Single mutations in a nanobody against an IrrE N-terminal-like domain-containing protein

The target is an IrrE N-terminal-like domain-containing protein from Actinomycetes.

Target sequence: MTRFQEAAYDAQLAAGLPVSELAASLLTRHEGPIGMGMCAEYLHAIQQSDWFTAAFTAHAEPVAVVGGPGVSQADAAQRLVRIGADDRWDAQTCEHACLHELAHIVTPDRVVGNELREPAQGPSSSRGHHHAWRANFIFIVQMTLGRQASHRLRHEFARWGLPTR

Starting nanobody (VHH), numbered sequentially along the chain: QVQLQESGGGLVQPGGSLRLSCAASGFDSTEIVMSWVRQAPGEGREWVSSIVVKNGNTYYDDSVKGRFTIARDNVKNTLYLLMDSLKSDDTAVYYCTTQVKDRRTKEVYEVWGQGTQVTVSS

A model of the two together, with the target as the first chain:
């Protein structure tokens, strides 16, 4: 399933999420797209915040950030985020991609027996936008972008058939 | 406190090979990801390849996959980029960069080398 064909991405875009002051200051272009090191600085600043460490204690170690063509992805088992070039041409889009993937990092797959599985409602970790992921993403958006942003995101999820309650 | 110094660039013909080196120094920080990034004249910076220090996993841009190899010598703390089957499109200044965590402050930041010129022309 491609990103532009999935309701979760449609809802995220339709929510019209703002840019935070942190992202506006850190996620800057010089020539070409925003650098992966800047994404790593941004994500680590979020991971070190009091609200993040309280809510996601097991995920305080810095994520590794690498690049790649195409869409952004997360690998929670390796604590790694790929921020695709298409998501790095402005601070707002780049921040939203970073927060989207961070939500995957904190919403790891469940192990059932000795097989790796997403939490009970979803497919593999790199593609699942299930209830648990949506709840964590909304929470992260609230703490980084504010209550209005999280309310719009929850509304858009519901409108796209992905309720959060 | 981490310092990076690249070497090994030069002029080669299409189809040729080069090995870039990046010596890393500074022991108050922990490297997380080491990378090569290139910039051609008049272009933006383009990510080429990365290696995750903790597990050794490597990642490549599609334009260089199969032709370039990133490797790290943990003893010498040196990053390499082995470039084979070079094309004119590979002409650029190649930068070594790393994502580091400062041991004392715990902050994550990016360190850059000064770059080394690679020119591929017949």
């Amino acid at each position: 399933m491609t990103r532009f064909q999935e309701a979760a991405y449609d809802a995220q875009l339709a929510a019209g999420l703002p840019v935070s002051e942190l992202a506006a200051s850190l996620l800057t272009r010089h020539e070409g797209p925003i650098g992966m090191g800047m994404c790593a600085e941004y994500l680590h600043a979020i991971q070190q915040s009091d609200w993040f460490t309280a809510a996601f204690t097991a995920h305080a170690e810095p994520v590794a950030v690498v690049g790649g063509p195409g869409v952004s992805q997360a690998d929670a088992a390796q604590r790694l985020v790929r921020i695709g070039a298409d998501d790095r041409w402005d601070a707002q889009t780049c921040e939203h991609a970073c927060l989207h993937e961070l939500a995957h990092i904190v919403t790891p797959d469940r192990v059932v027996g000795n097989e790796l599985r997403e939490p009970a409602q979803g497919p593999s970790s790199s593609r699942g936008h299930h209830h648990a992921w949506r709840a964590n993403f909304i929470f992260i958006v609230q703490m980084t972008l504010g209550r209005q942003a999280s309310h719009r995101l929850r509304h858009e999820f519901a409108r796209w058939g992905l309720p959060t309650r | 406190q981490v310092q990076l110094q690249e070497s090994g660039g030069g002029l080669v013909q299409p189809g040729g090979s080069l090995r870039l080196s990046c010596a890393a120094s500074g022991f108050d920080s922990t490297e997380i990801v080491m990378s090569w990034v290139r910039q051609a004249p008049g272009e933006g910076r383009e990510w080429v390849s990365s290696i995750v220090v903790k597990n050794g996993n490597t990642y490549y841009d599609d334009s260089v996959k199969g032709r370039f190899t990133i490797a790290r010598d943990n003893v010498k703390n040196t990053l390499y980029l082995l470039m084979d089957s070079l094309k004119s499109d590979d002409t650029a200044v190649y930068y070594c960069t790393t994502q580091v965590k400062d041991r004392r402050t715990k902050e994550v930041y990016e360190v850059w080398g000064q770059g080394t010129q690679v020119t591929v022309s017949s």

All structures and binding effects are computational predictions, and none has been measured experimentally.

Step 1. I32F has a large predicted consequence for complex formation: a loss relative to the starting design, which remains the reference. Binder I32, in CDR1, rests against target P62 and A64, whereas the phenylalanine variant cannot be placed on the target with confidence. These small nonpolar target residues probably fit the shape of isoleucine better than that of a rigid ring.

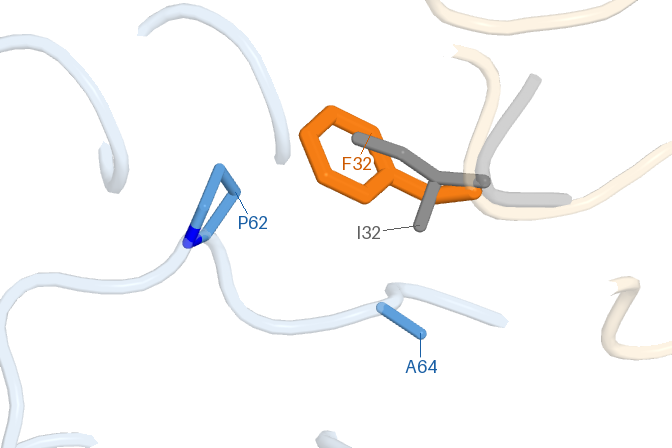
I32F laid onto the earlier design's pose, with the old side chain in gray, the new one in orange and target P62 and A64 in blue. Only one of the repeated predictions is pictured each time, with dashes for its possible hydrogen bonds; some don't hold up in repeat predictions, and the text doesn't count them.

Step 2. The binder with E110R is predicted to underperform the reference by a wide margin. Binder E110, in CDR3, lies against target G37 and hydrogen-bonds to its backbone. With arginine, no reliable binding geometry emerges. A carboxylate can accept a hydrogen bond from a backbone amide, a role that the longer, positively charged arginine presumably cannot fill.

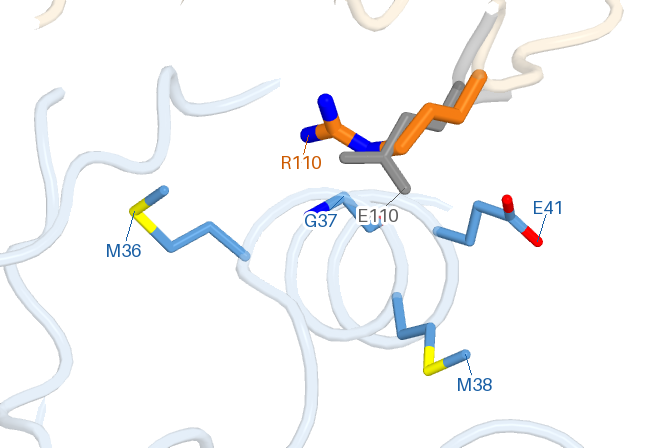
E110R laid onto the earlier design's pose, with target M36, G37, M38 and E41.

Step 3. When it comes to V33M, modelled binding gets far worse. Binder V33, in CDR1, touches target A64, and the methionine variant has no well-defined position on the target. A likely reading is that CDR1 approaches this target strand too closely to accommodate a longer side chain, even a hydrophobic one.

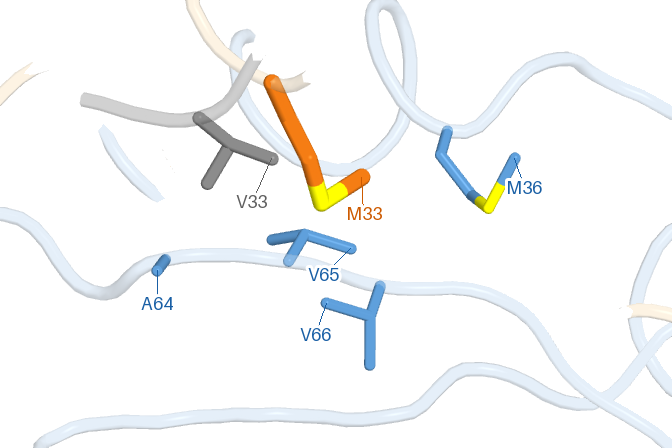
V33M with target M36, A64, V65 and V66.

Step 4. By the model's reckoning, the Q99L variant is a much weaker binder than the reference. Binder Q99, in CDR3, contacts target A40 and V65 and hydrogen-bonds to the V65 backbone. Leucine leaves the arrangement of the complex uncertain. It offers similar bulk but no polar group, which suggests that the glutamine amide matters even among nonpolar neighbours.

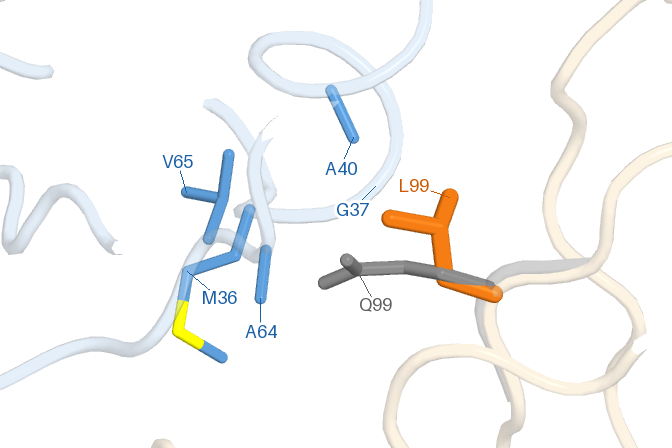
Q99L laid onto the earlier design's pose, with target M36, G37, A40, A64 and V65.

Step 5. The E107R variant is predicted to bind far more tightly than the reference and takes its place. Neither residue at this CDR3 position holds a persistent target contact here. Elsewhere, binder V33 gains contact with target V66, while binder W47 and Q99 lose their packing against target G68 and V65, respectively. These shifts do not readily explain so large a gain. Reversing the charge may help because target E41 is nearby.

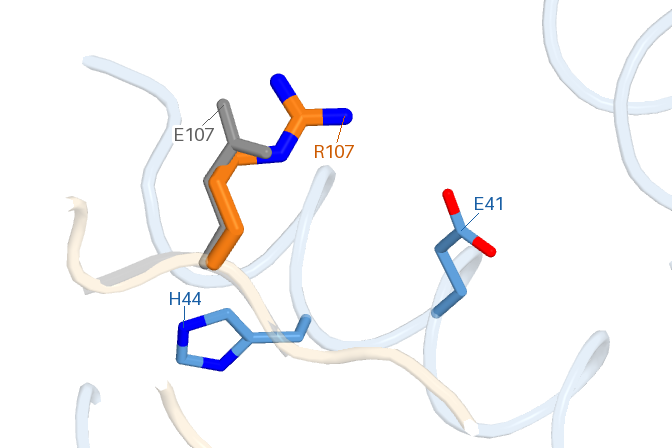
E107R with target E41 and H44.

Step 6. For Q99E, the computed consequence for complex formation is a large loss. In the reference, binder Q99 touches target A40 and bonds to the V65 backbone. The variant docks differently, with E99 against target G35 and M36 and hydrogen-bonded to the backbones of M36 and G37. Glutamate cannot donate a hydrogen bond as glutamine can, so this result and Q99L together point to a need for the neutral amide.

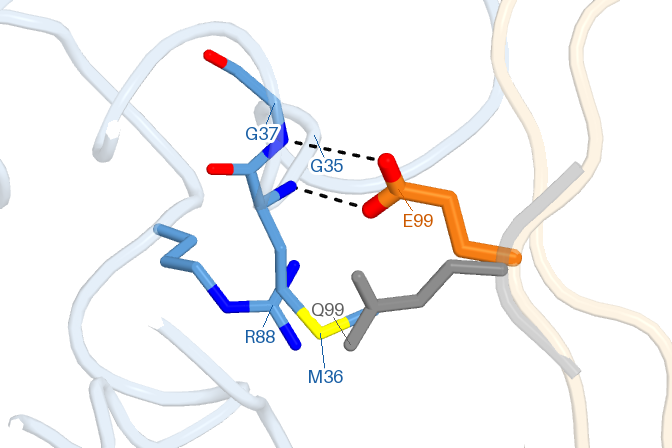
Q99E with the old binder laid onto the new pose, beside target G35, M36, G37 and R88.

Step 7. The binder with K101S roughly matches the reference in predicted binding, and the mutation is not kept. Binder K101, in CDR3, leans on target P62, whereas serine makes no lasting contact. Binder Q99 meanwhile regains its packing against target V65. The lysine contact appears to be worth little, or else is easily compensated.

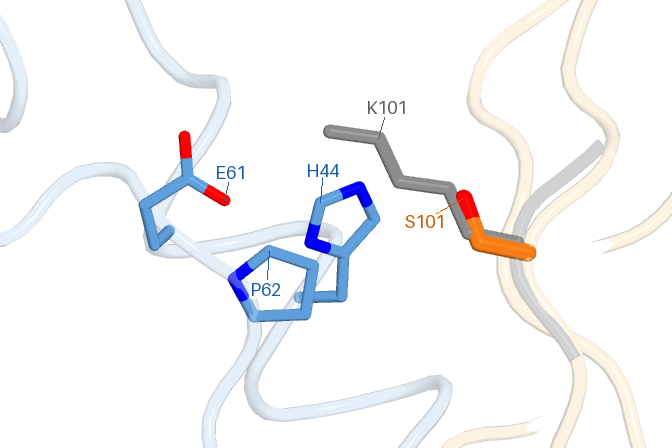
K101S with target H44, E61 and P62.

Step 8. With S50M, predicted binding to the target gets much worse. Binder S50, in CDR2, sits against target V66, and methionine yields no trustworthy model of the complex. A hydrophobic side chain would ordinarily suit a valine partner, so lack of room is the more plausible problem.

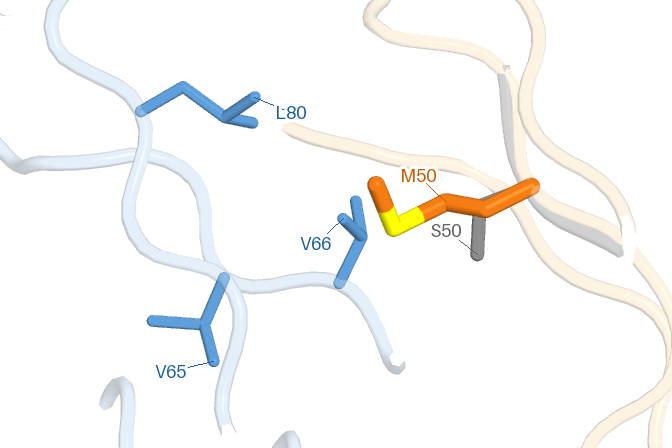
S50M laid onto the earlier design's pose, with target V65, V66 and L80.

Step 9. The model rates the S50R variant a far weaker binder than the reference. The contact between binder S50 and target V66 again gives way to an uncertain placement. Arginine would bring both length and charge to a nonpolar surface. As neutral methionine also fares badly, size is the likely common cause.

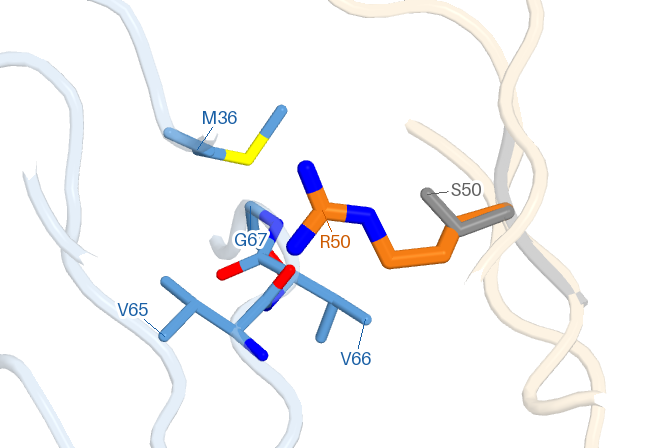
S50R laid onto the earlier design's pose, with target M36, V65, V66 and G67.

Step 10. The I32T variant is expected to bind much less tightly than the reference. Threonine keeps the branching of binder I32 but is shorter and more polar, and the variant finds no convincing orientation on the target. Covering target P62 and A64 seems to take more nonpolar surface than threonine supplies.

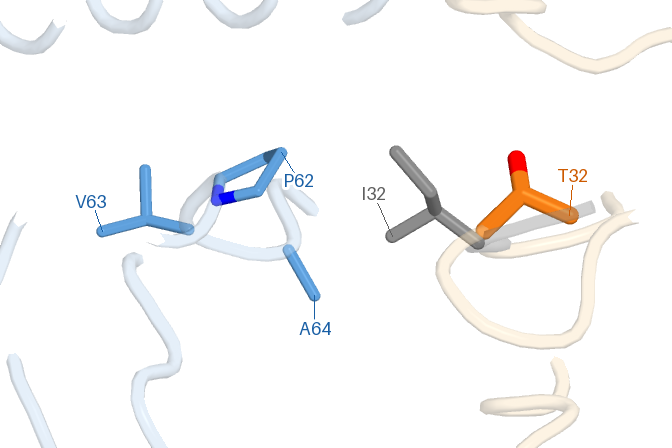
I32T laid onto the earlier design's pose, with target P62, V63 and A64.

Step 11. The predicted consequence of I32Y for complex formation is a large loss. Where binder I32 fits against target P62 and A64, tyrosine leaves the binding mode unresolved. With both aromatic residues and the smaller threonine disfavored, the position appears to require isoleucine's size as well as its aliphatic character.

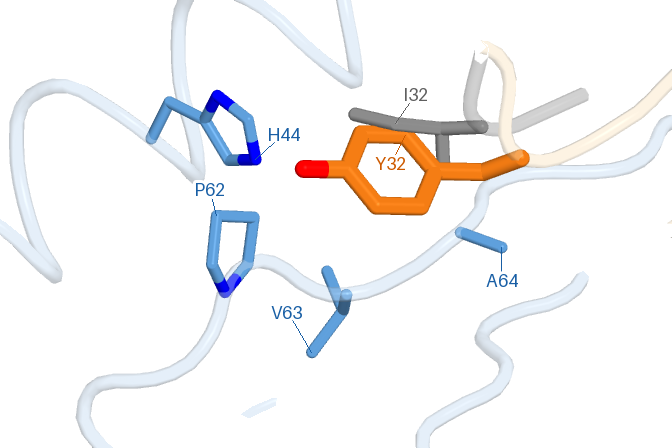
I32Y with target H44, P62, V63 and A64.

Step 12. The binder with V108L is computed to perform about as well as the reference, which retains valine. Binder V108, in CDR3, nestles among target A40, H44 and P62. Leucine keeps these partners and also reaches target E41. The site apparently accepts a slightly larger aliphatic group without rewarding the extra contact.

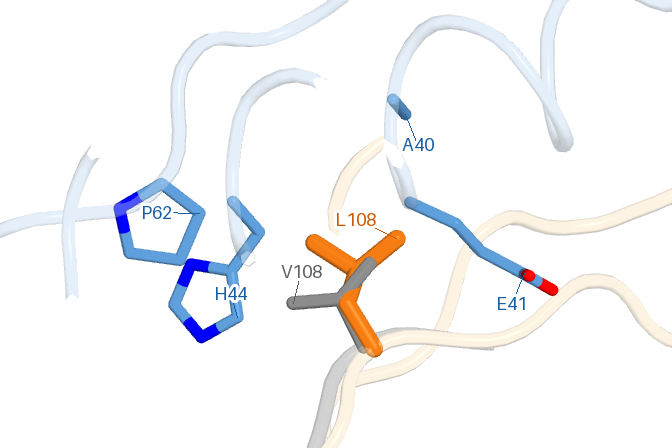
V108L with target A40, E41, H44 and P62.

Step 13. When it comes to K101Q, modelled binding gets better, and the mutation joins E107R in the reference. Glutamine preserves the lysine's contact with target P62 and adds a hydrogen bond to target H44. Binder K54 also gains a salt bridge with target E61, and binder Q99 gains contact with target G37. An amide long enough to reach the histidine may explain why glutamine helps where serine does not, although the other new contacts could contribute.

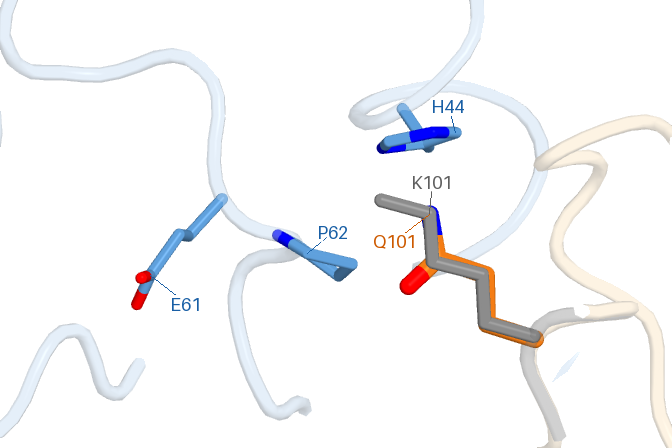
K101Q with target H44, E61 and P62.

Step 14. By the model's reckoning, the N55T variant is about as good a binder as the reference, and it is not carried forward. Binder N55, in CDR2, hydrogen-bonds to target Q78, which threonine only grazes. That bond seems to add little, perhaps because water can satisfy the same groups.

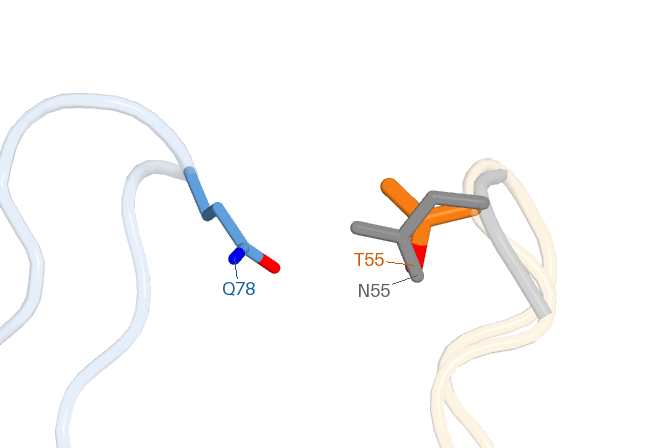
N55T with target Q78.

Step 15. The V108F variant is predicted to bind less tightly than the reference. Binder V108 now contacts target A40, E41, H44 and P62, and phenylalanine trades A40 and E41 for target Q48. The backbone of binder K106 also gains a hydrogen bond to Q48. However, binder R45 loses its backbone bond to target E31, binder N55 its bond to target Q78, and binder Q99 its contact with target G37. The ring probably exceeds the space that accommodates leucine and shifts the wider interface.

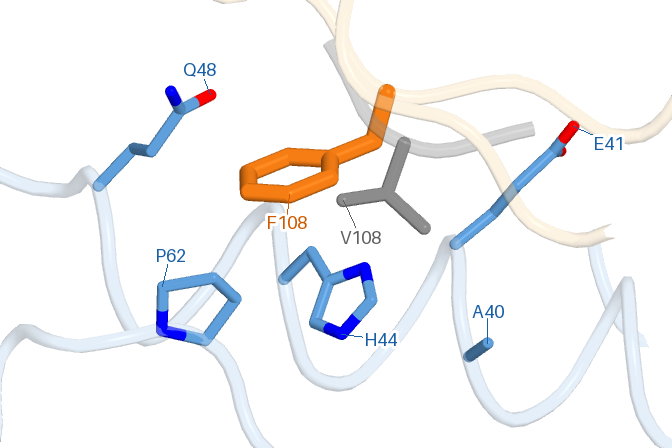
V108F with target A40, E41, H44, Q48 and P62.

Step 16. For Y59F, the modelled effect on complex formation is a large loss. Binder Y59, in CDR2, lies against target V66, L80 and R82. Phenylalanine retains V66 and L80 but loses R82, and binder V33 parts from target V66. Only the hydroxyl is removed, so it likely helps seat the ring near the arginine, although no specific hydrogen bond accounts for the size of the loss.

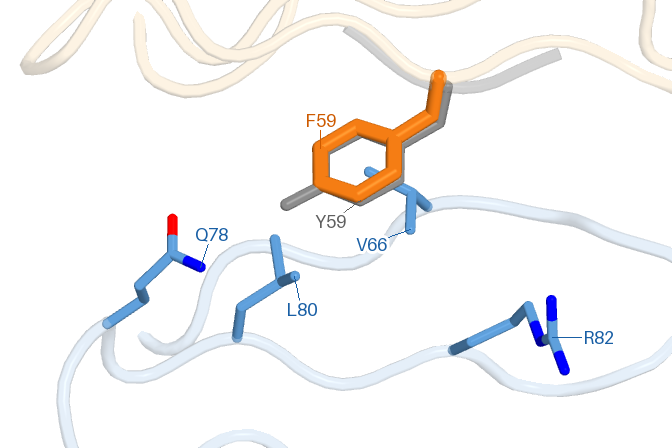
Y59F with target V66, Q78, L80 and R82.

Step 17. The binder with E110D falls far short of the reference in predicted binding. Aspartate still touches target G37 but lacks the glutamate's hydrogen bond to its backbone. Binder Q99 also loses contact with G37, and binder Q101 loses its bond to target H44. Negative charge alone is apparently insufficient: taken with E110R, this suggests a need for a carboxylate with glutamate's reach.

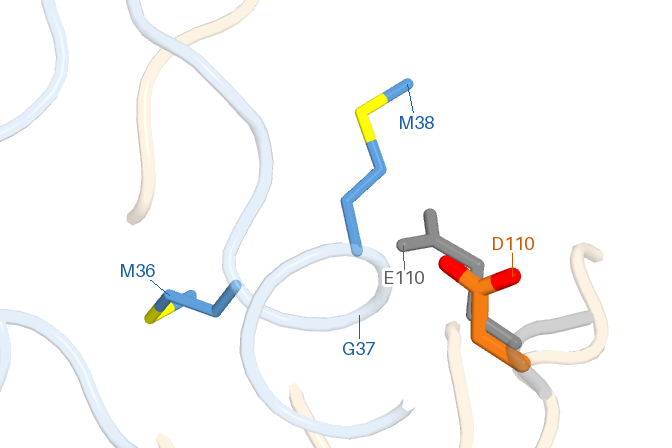
E110D with target M36, G37 and M38.

Step 18. With E31I in the binder's CDR1, predicted binding gets better, and the variant becomes the reference. Neither glutamate nor isoleucine consistently touches the target from this position. Binder V33 loses contact with target V66, and the salt bridge between binder K54 and target E61 disappears. The contacts do not explain the gain, though an indirect effect on the loop carrying binder I32 is possible.

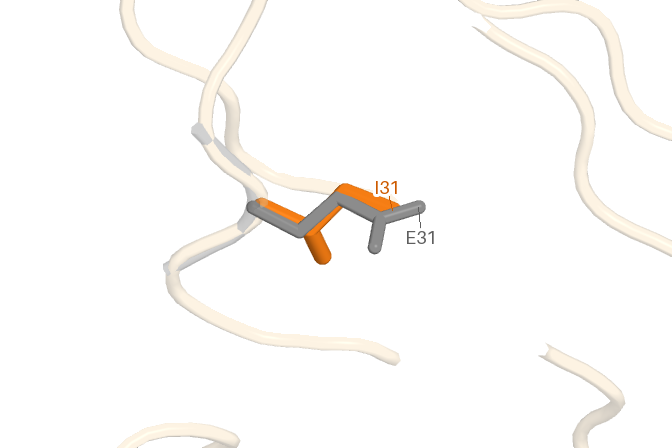
E31I in the binder, with no target residue close enough to be drawn.

The best design of the series is E31I/K101Q/E107R. It is predicted to bind far better than the starting design, and its interface is modelled with confidence.

Final sequence: QVQLQESGGGLVQPGGSLRLSCAASGFDSTIIVMSWVRQAPGEGREWVSSIVVKNGNTYYDDSVKGRFTIARDNVKNTLYLLMDSLKSDDTAVYYCTTQVQDRRTKRVYEVWGQGTQVTVSS

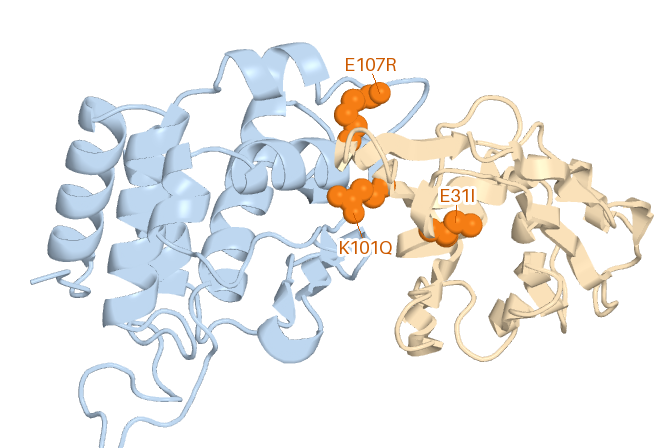
The whole final complex, with the target in pale blue, the binder in pale orange and the side chains of E31I/K101Q/E107R as orange spheres.

The predictions favor a binder that fits closely along the target strand from A64 to V66 and the adjacent P62. This means isoleucine at binder position 32, compact valine at 33 and small serine at 50, with tyrosine at 59 spanning target V66, L80 and R82. They also favor precise hydrogen bonds to the target backbone, from the amide of binder Q99 to V65 and from the carboxylate of binder E110 to G37.

Along the target helix bearing A40, E41 and H44, the preferred binder residues are valine or leucine at 108, glutamine at 101 and arginine at 107. In the final model that arginine forms a salt bridge with target E41, consistent with an electrostatic benefit. Isoleucine is favored over glutamate at binder position 31 for reasons that remain unclear, and position 55 accepts asparagine or threonine. Binder framework residues Q39, R45 and W47 also meet the target, but their importance is untested.

The changes to avoid in the binder, according to the predictions, are aromatic rings at 32 or 108, a small polar residue at 32, long side chains at 33 or 50, loss of the amide at 99 and charge reversal at 110. Even conservative mutations are strongly disfavored when they remove the hydroxyl at 59 or shorten the acid at 110.